# Changing a nanobody's interface, variant by variant

The target is an HPt domain-containing protein from unclassified Paracoccaceae.

Target sequence: MTDEILNKRVLGELSEQLSHDTAEMLLTRYEDEANALMTLLNSQQGKDAPVEDLIKDIHKTAGSSAQLGLSAMRHKLNVIEVNVKQQGVDALWSEIDNLNTLWKDSKDAIRNEGFLS

Starting nanobody, numbered sequentially along the chain: QVQLQESGGGLVQPGGSLTLSCAASGYIDDIATMGWFRQAPGKENEGVAAIFLSYGVATYADSVKGRFTISRDNAKDTVYLRMNSLKPEDTAIYYCASLDLLLLKRSLADYWGQGTQVTVSS

Predicted starting complex, target first:
Amino acid sequence: MTDEILNKRVLGELSEQLSHDTAEMLLTRYEDEANALMTLLNSQQGKDAPVEDLIKDIHKTAGSSAQLGLSAMRHKLNVIEVNVKQQGVDALWSEIDNLNTLWKDSKDAIRNEGFLS
Amino acid sequence: QVQLQESGGGLVQPGGSLTLSCAASGYIDDIATMGWFRQAPGKENEGVAAIFLSYGVATYADSVKGRFTISRDNAKDTVYLRMNSLKPEDTAIYYCASLDLLLLKRSLADYWGQGTQVTVSS
């Protein structure tokens, strides 16, 4: 794992100061949120959705990513949000494969740190 | 900028209850965690409770667990601190704050309210 995918200092402080169980609960809720976003974005429902609803969902998950030390997810989602606002929704679809890969790698990184069984 | 406004403080007898409110306004889209701190006379500022707004996950200081409950109403951009079984040692100025992380550390607070006085008479 690299610091680019995870901010290990943030995760360490969350686990140490809140407990491992609370950090696990936060990361479980995050995995559910991110999985739901990726499912939507990879579906026809997502392609048919209003762009402003997609931007709202992307923005919210980027904020959750920052809070939990998912640094690469935060950055990618922020860039996608900006590009969609400036260039239109096709900027999102052109990034979906890269985002899918990043999310898979991010889940693996979280598990390698001892969270999410 | 962000403004946080507390309300609901007051005088209460030991064993009584109060609910504090904190309304957030301004540029609040980036606030993901909010919490409460308190300053008692002659004591250091201490964290009381905090909540991660999206997930509703909360943390509490040991001294208030089981007596205090933090909750949120995201539609109103407001968090609440319901305080039950109040003790004289709960007497303090209570401050609402936004937090960088879901941790009860003063150094992680970005925006602060003006404070509301809670007095528990013995």

All structures and shifts in binding described here are computed rather than measured.

## 1. Leu101Asp

The binder's Leu101, in CDR3, rests against target Val10 and Gln67. Taken alone, the Leu101Asp variant is predicted to bind far less tightly than the running best, here the starting design.

No reliable bound structure emerges. A charged carboxylate probably suits the nonpolar Val10 surface poorly, and leucine stays.

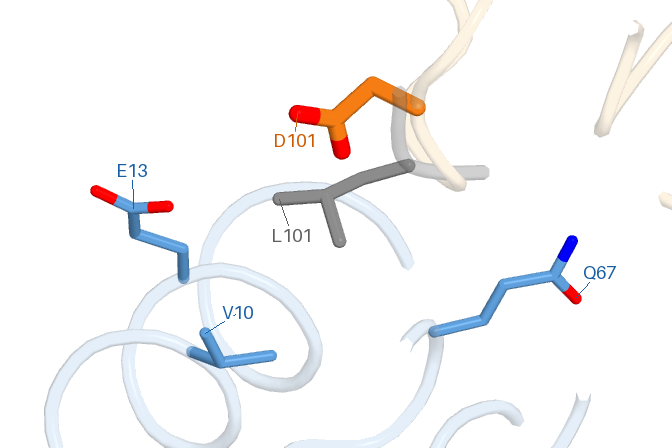
Leu101Asp beside target Val10, Glu13 and Gln67, with the old side chain gray, the new one orange and target residues blue. Here and below, any dashes link polar atoms that lie close in one sampled model; the text counts only contacts that most of the models share.

## 2. Asp100Asn and Lys105Arg

In CDR3, Asp100 hydrogen-bonds through its backbone to target Gln67, while Lys105 only grazes target Glu13. The computed verdict on this pair is strongly stabilizing for binding, and it becomes the running best.

Asn100 keeps the backbone bond, and Arg105 forms a salt bridge with Glu13, which binder Leu103 stops touching. Either the bridge or the removal of a negative charge could explain the gain.

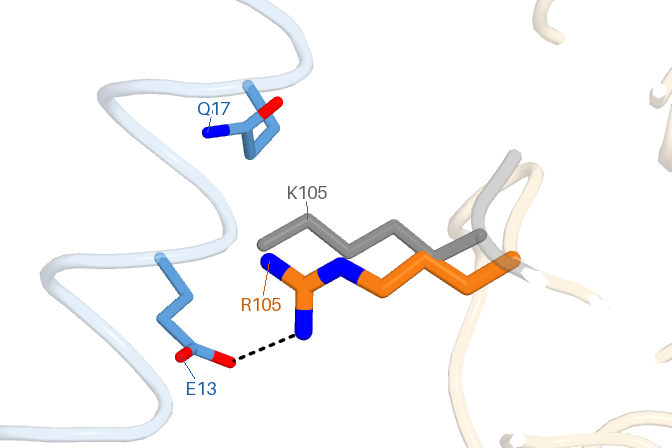
Lys105Arg near target Glu13 and Gln17.

## 3. Ala32Tyr, Ser54Leu and Arg105Lys

Ala32 in CDR1 touches target Gln67, Ser54 in CDR2 hardly reaches target Lys60, and binder Arg105 pairs with target Glu13. For these changes, the model expects binding to rise, so all three carry forward.

Tyr32 lies against target Lys60, Gly63, Ser64 and Gln67 and hydrogen-bonds to the backbone of His59 and Lys60. Leu54 meets Lys60, Lys105 keeps the salt bridge, and binder Leu103 regains Glu13. Glycine leaves room on a helix that a ring could plausibly fill, though no change is isolated here.

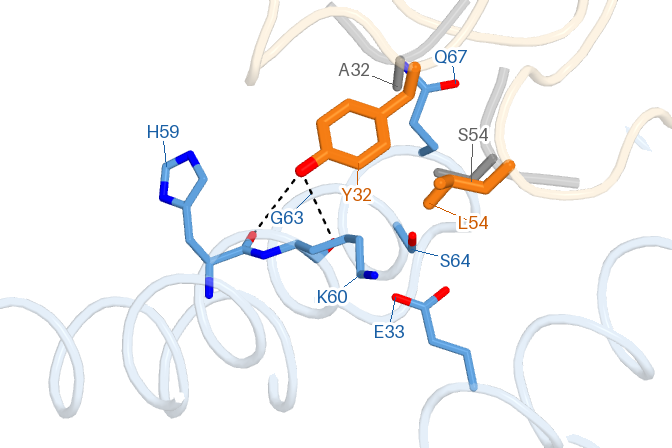
Ala32Tyr and Ser54Leu with target His59, Lys60, Gly63, Ser64 and Gln67.

## 4. Lys105Arg

The binder's Lys105 now forms a salt bridge with target Glu13. With Lys105Arg included, the binder is predicted to track the running best closely, and lysine stays.

Arginine makes the same bridge, so either positive side chain seems adequate. This hints that Asp100Asn drives the gain in variant 2, although the surrounding sequence differs.

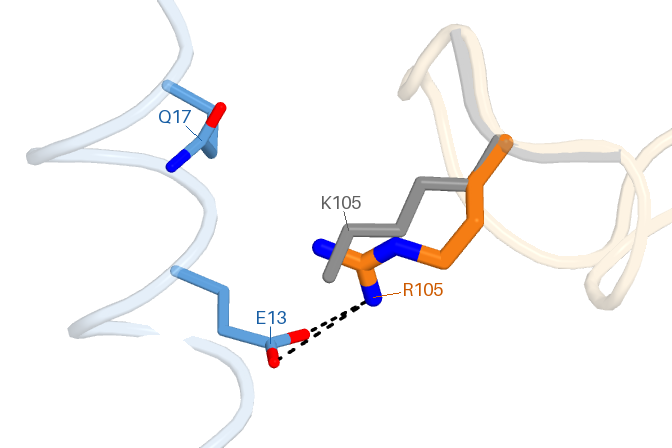
Lys105Arg beside target Glu13 and Gln17.

## 5. Tyr55Phe, Asn100Ser and Leu101Pro

Tyr55 in CDR2 lies against target Arg29 and Tyr30, hydrogen-bonding to Glu33 and, through its own backbone, to Arg29. Binder Asn100 and Leu101 both contact target Gln67, and Leu101 also meets Val10. This variant is expected to bind far less tightly than the running best.

The model cannot place it with confidence. Phenylalanine lacks the hydroxyl that bonds to Glu33, and proline may distort CDR3, but their effects cannot be separated from serine's.

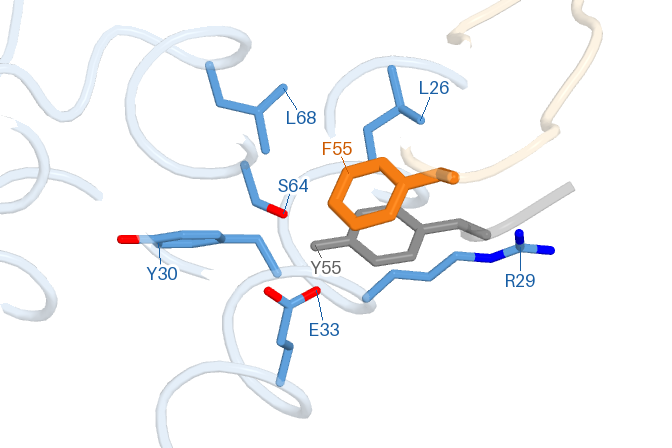
Tyr55Phe among target Leu26, Arg29, Tyr30 and Glu33.

## 6. Thr59Glu and Leu103Asn

Thr59 in CDR2 touches target Leu18, while Leu103 in CDR3 spans target Glu13, Leu14, Gln17 and Leu18. The predicted verdict is strongly destabilizing for binding.

The new contacts are too uncertain to describe. Both changes bring more polar groups toward the target's leucines, probably spoiling a hydrophobic patch.

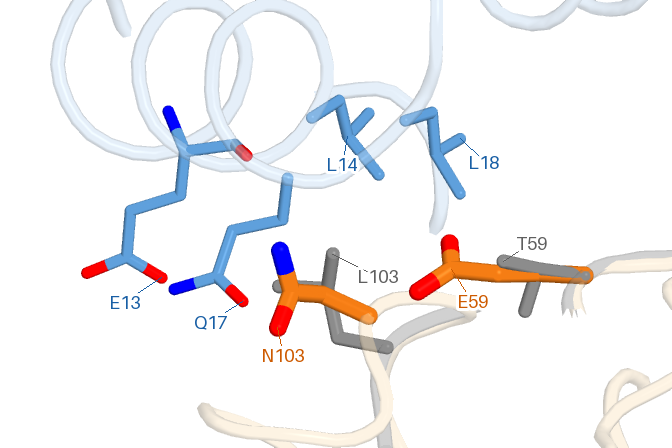
Leu103Asn and Thr59Glu, overlaid on the earlier design's pose, with target Glu13, Leu14, Gln17 and Leu18.

## 7. Tyr32Lys, Leu54Ser and Asn100Asp

The binder's Tyr32 covers the target helix around Gly63, Leu54 touches target Lys60, and Asn100 bonds to target Gln67. For this trio, the model expects binding to fall.

Lys32 reaches only Gly63 and Gln67, and Ser54 merely brushes target Lys60 and Ser64. Asp100 keeps its backbone bond, and binder Tyr55 adds packing against target Glu33. Reduced coverage of the helix and the restored negative charge may both contribute.

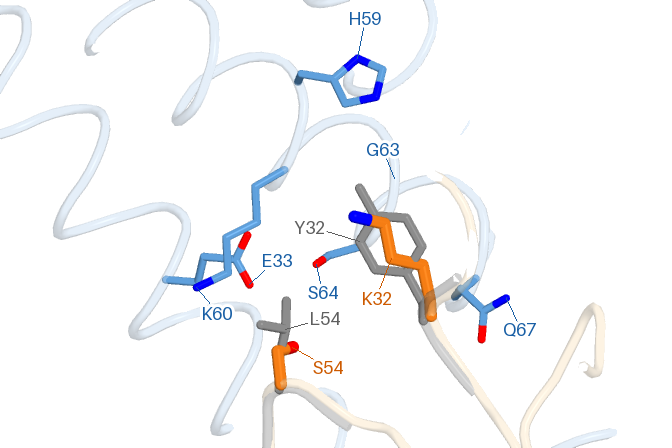
Tyr32Lys and Leu54Ser with target Lys60, Gly63, Ser64 and Gln67.

## 8. Asn100Tyr and Leu103His

The backbone of binder Asn100 bonds to target Gln67, and binder Leu103 sits over the target helix bearing Leu14 and Leu18. As long as both changes are included, the binder is predicted to underperform the running best by a wide margin.

No dependable complex results. As in variant 6, a more polar replacement for Leu103 is a suspect, but again it does not come alone.

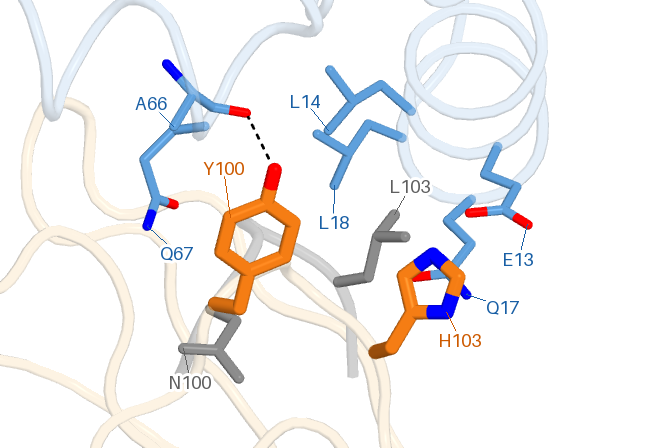
Leu103His and Asn100Tyr with target Leu14, Leu18, Ala66 and Gln67.

## 9. Val57His

Val57 in CDR2 nestles against target Met25 and Leu26. Taken alone, the Val57His variant is modelled as binding much less tightly than the running best.

His57 keeps both neighbors and adds target Arg29, but binder Tyr32 loses its bonds to the target backbone and its contact with Lys60. The larger, more polar ring probably shifts the binder, so a contact gained locally costs others elsewhere.

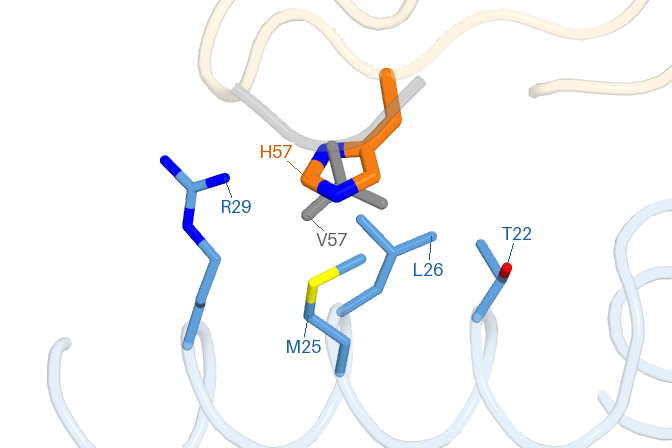
Val57His beside target Thr22, Met25, Leu26 and Arg29.

## 10. Tyr32Trp and Tyr55Met

Both binder tyrosines make hydrogen bonds, Tyr32 to the target backbone at His59 and Lys60, and Tyr55 to target Glu33. The model's verdict is heavily destabilizing for binding.

Those bonds disappear. Trp32 touches target His59, Gly63 and Gln67, while Met55 touches target Leu26, Arg29 and Tyr30. Binder Asp29 gains a backbone bond to His59, and binder Leu102 loses Leu26. Tryptophan may be too bulky, the Glu33 bond may matter, or both.

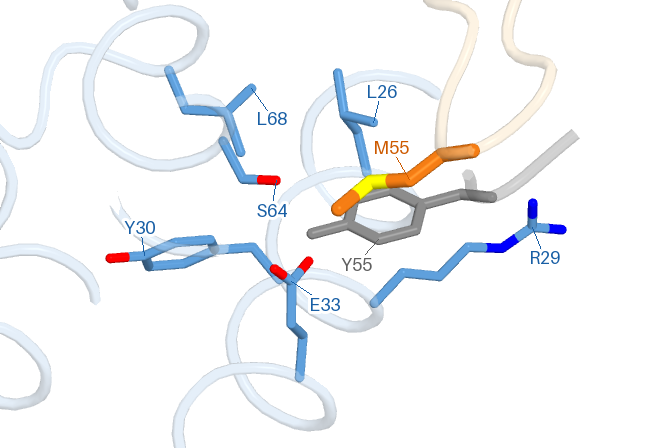
Tyr55Met among target Leu26, Arg29, Tyr30 and Glu33.

## 11. Leu54Ile and Tyr55Arg

In CDR2, Leu54 leans on target Lys60, and Tyr55 engages target Arg29, Tyr30 and Glu33. For this pair, the model expects binding to fall sharply.

It finds no convincing bound arrangement. Arginine removes the ring and brings positive charge near Arg29, which may hurt, while isoleucine's share is unknown.

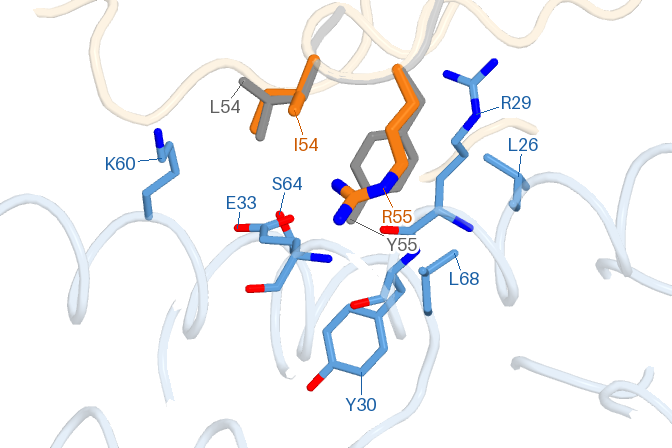
Tyr55Arg and Leu54Ile, overlaid on the earlier design's pose, with target Arg29, Tyr30, Glu33 and Lys60.

## 12. Thr33Gln, Val57Asn and Leu102His

On the binder, Thr33 hydrogen-bonds to target Gln67, Val57 touches target Met25 and Leu26, and Leu102 touches target Leu18 and Leu26. With these changes included, the binder is expected to trail the running best badly.

Its placement on the target is unresolved. Making both partners of Leu26 polar is a likely cause, though the longer Gln33 could also interfere.

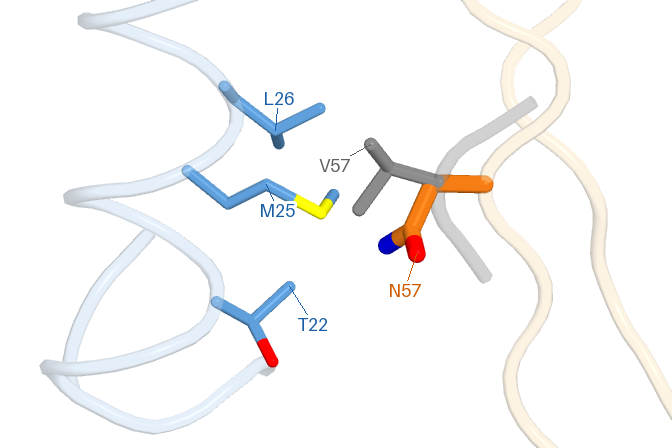
Val57Asn beside target Thr22, Met25 and Leu26.

## 13. Tyr32Phe

The binder's Tyr32 contacts target Lys60, Gly63, Ser64 and Gln67 and bonds to the backbone of His59 and Lys60. Taken alone, the Tyr32Phe variant is predicted to bind more tightly than the running best, and replaces it.

Phe32 gives up those bonds and Ser64 but keeps the other contacts, while the backbone of binder Asp29 gains a bond to His59. The ring seems to be what counts, and the hydroxyl's bonds may not repay the cost of taking it out of water.

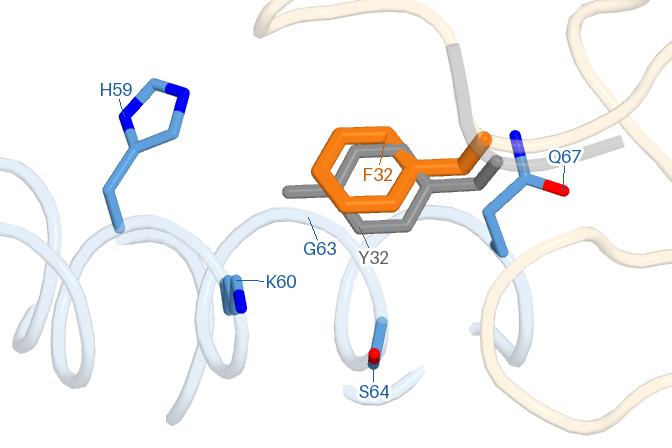
Tyr32Phe against target His59, Lys60, Gly63, Ser64 and Gln67.

## 14. Thr59Val and Asn100Tyr

Binder Thr59 rests on target Leu18, and binder Asn100 makes its backbone bond to target Gln67. The computed verdict is destabilizing for binding.

Val59 and Tyr100 preserve these same interactions, so the contacts do not explain the decline.

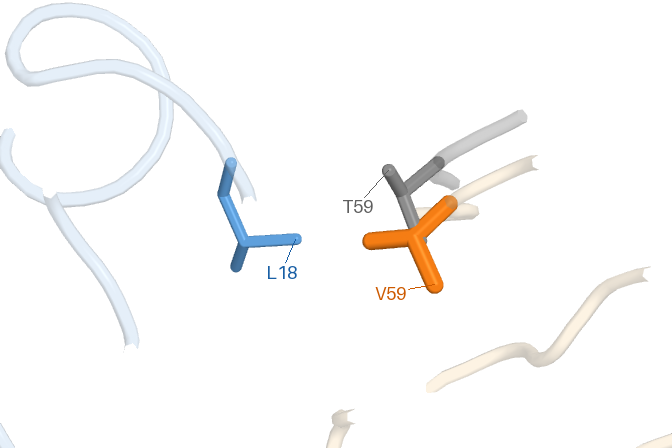
Thr59Val next to target Leu18.

## 15. Asp29His, Asp30Tyr and Leu102Tyr

Asp29 and Asp30 in CDR1 both hydrogen-bond to target His59, while Leu102 in CDR3 touches target Leu18 and Leu26. For these changes, the model expects binding to drop steeply.

His29 and Tyr30 both press against His59. Tyr102 leaves Leu18, keeps Leu26 and adds target Leu14 and Gln67. Elsewhere, binder Phe32 loses target Lys60, and target Gln17 trades packing with binder Leu103 for a backbone bond from Leu104. The larger rings may force a poorer fit despite their new contacts.

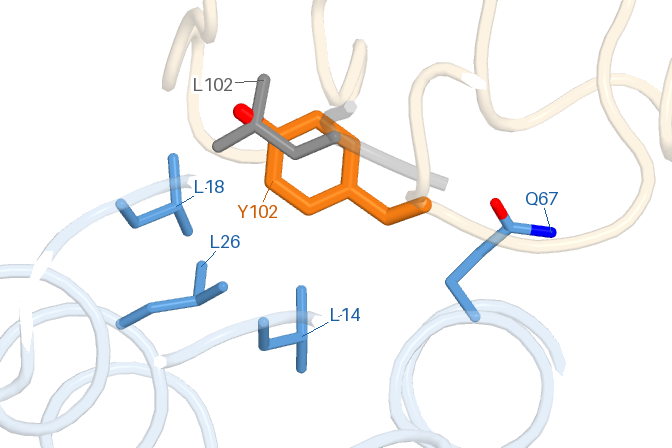
Leu102Tyr among target Leu14, Leu18, Leu26 and Gln67.

## 16. Phe52Thr

Phe52 in CDR2 spans target Leu26, Ser64 and Gln67. As long as Phe52Thr is included, the binder is predicted to underperform the running best.

Thr52 scarcely reaches Leu26. The small side chain probably leaves a gap, which a new backbone bond from binder Leu99 to Gln67 does not offset.

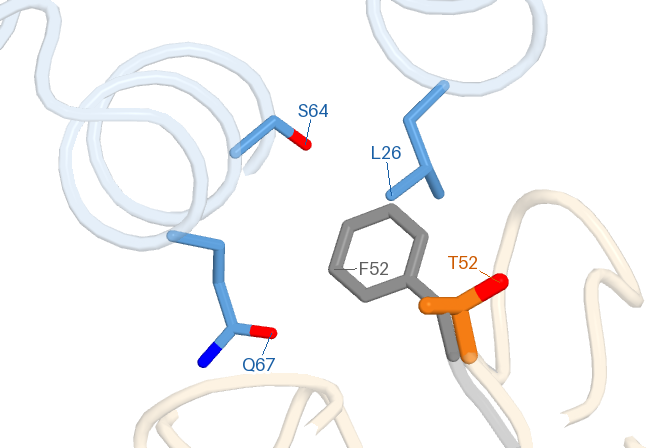
Phe52Thr with target Leu26, Ser64 and Gln67.

## What the target favors

The overall best is variant 13, which differs from the start by Ala32Phe, Ser54Leu and Asp100Asn. It has a confidently modelled interface and is predicted to bind far better than the starting design.

Final sequence: QVQLQESGGGLVQPGGSLTLSCAASGYIDDIFTMGWFRQAPGKENEGVAAIFLLYGVATYADSVKGRFTISRDNAKDTVYLRMNSLKPEDTAIYYCASLNLLLLKRSLADYWGQGTQVTVSS

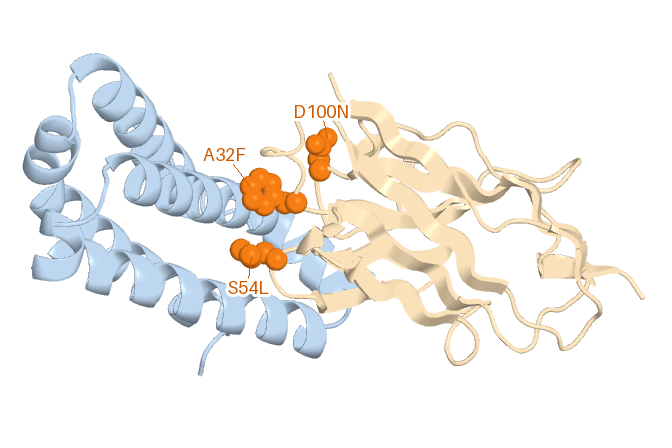
The final complex, with the target pale blue, the binder pale orange and side chains that differ from the start as orange spheres.

The predictions favor a hydrophobic center, with binder Val57, Leu101, Leu102 and Leu103 covering target Val10, Leu14, Leu18, Met25 and Leu26. They also favor binder rings: Phe32 over target Gly63, Phe52 between target Leu26 and Gln67, and Tyr55 bonding to target Glu33. Single changes support the choices at binder positions 32, 52, 57 and 101, while the others rest on combined changes.

Around that center, lysine or arginine at binder position 105 pairs about equally well with target Glu13. Asn100 and Leu54 appear helpful, though neither is isolated, and binder Thr33 keeps its bond to target Gln67.

The predictions argue against putting charged or polar groups in the hydrophobic center, shrinking Phe52, or adding bulk merely to collect contacts.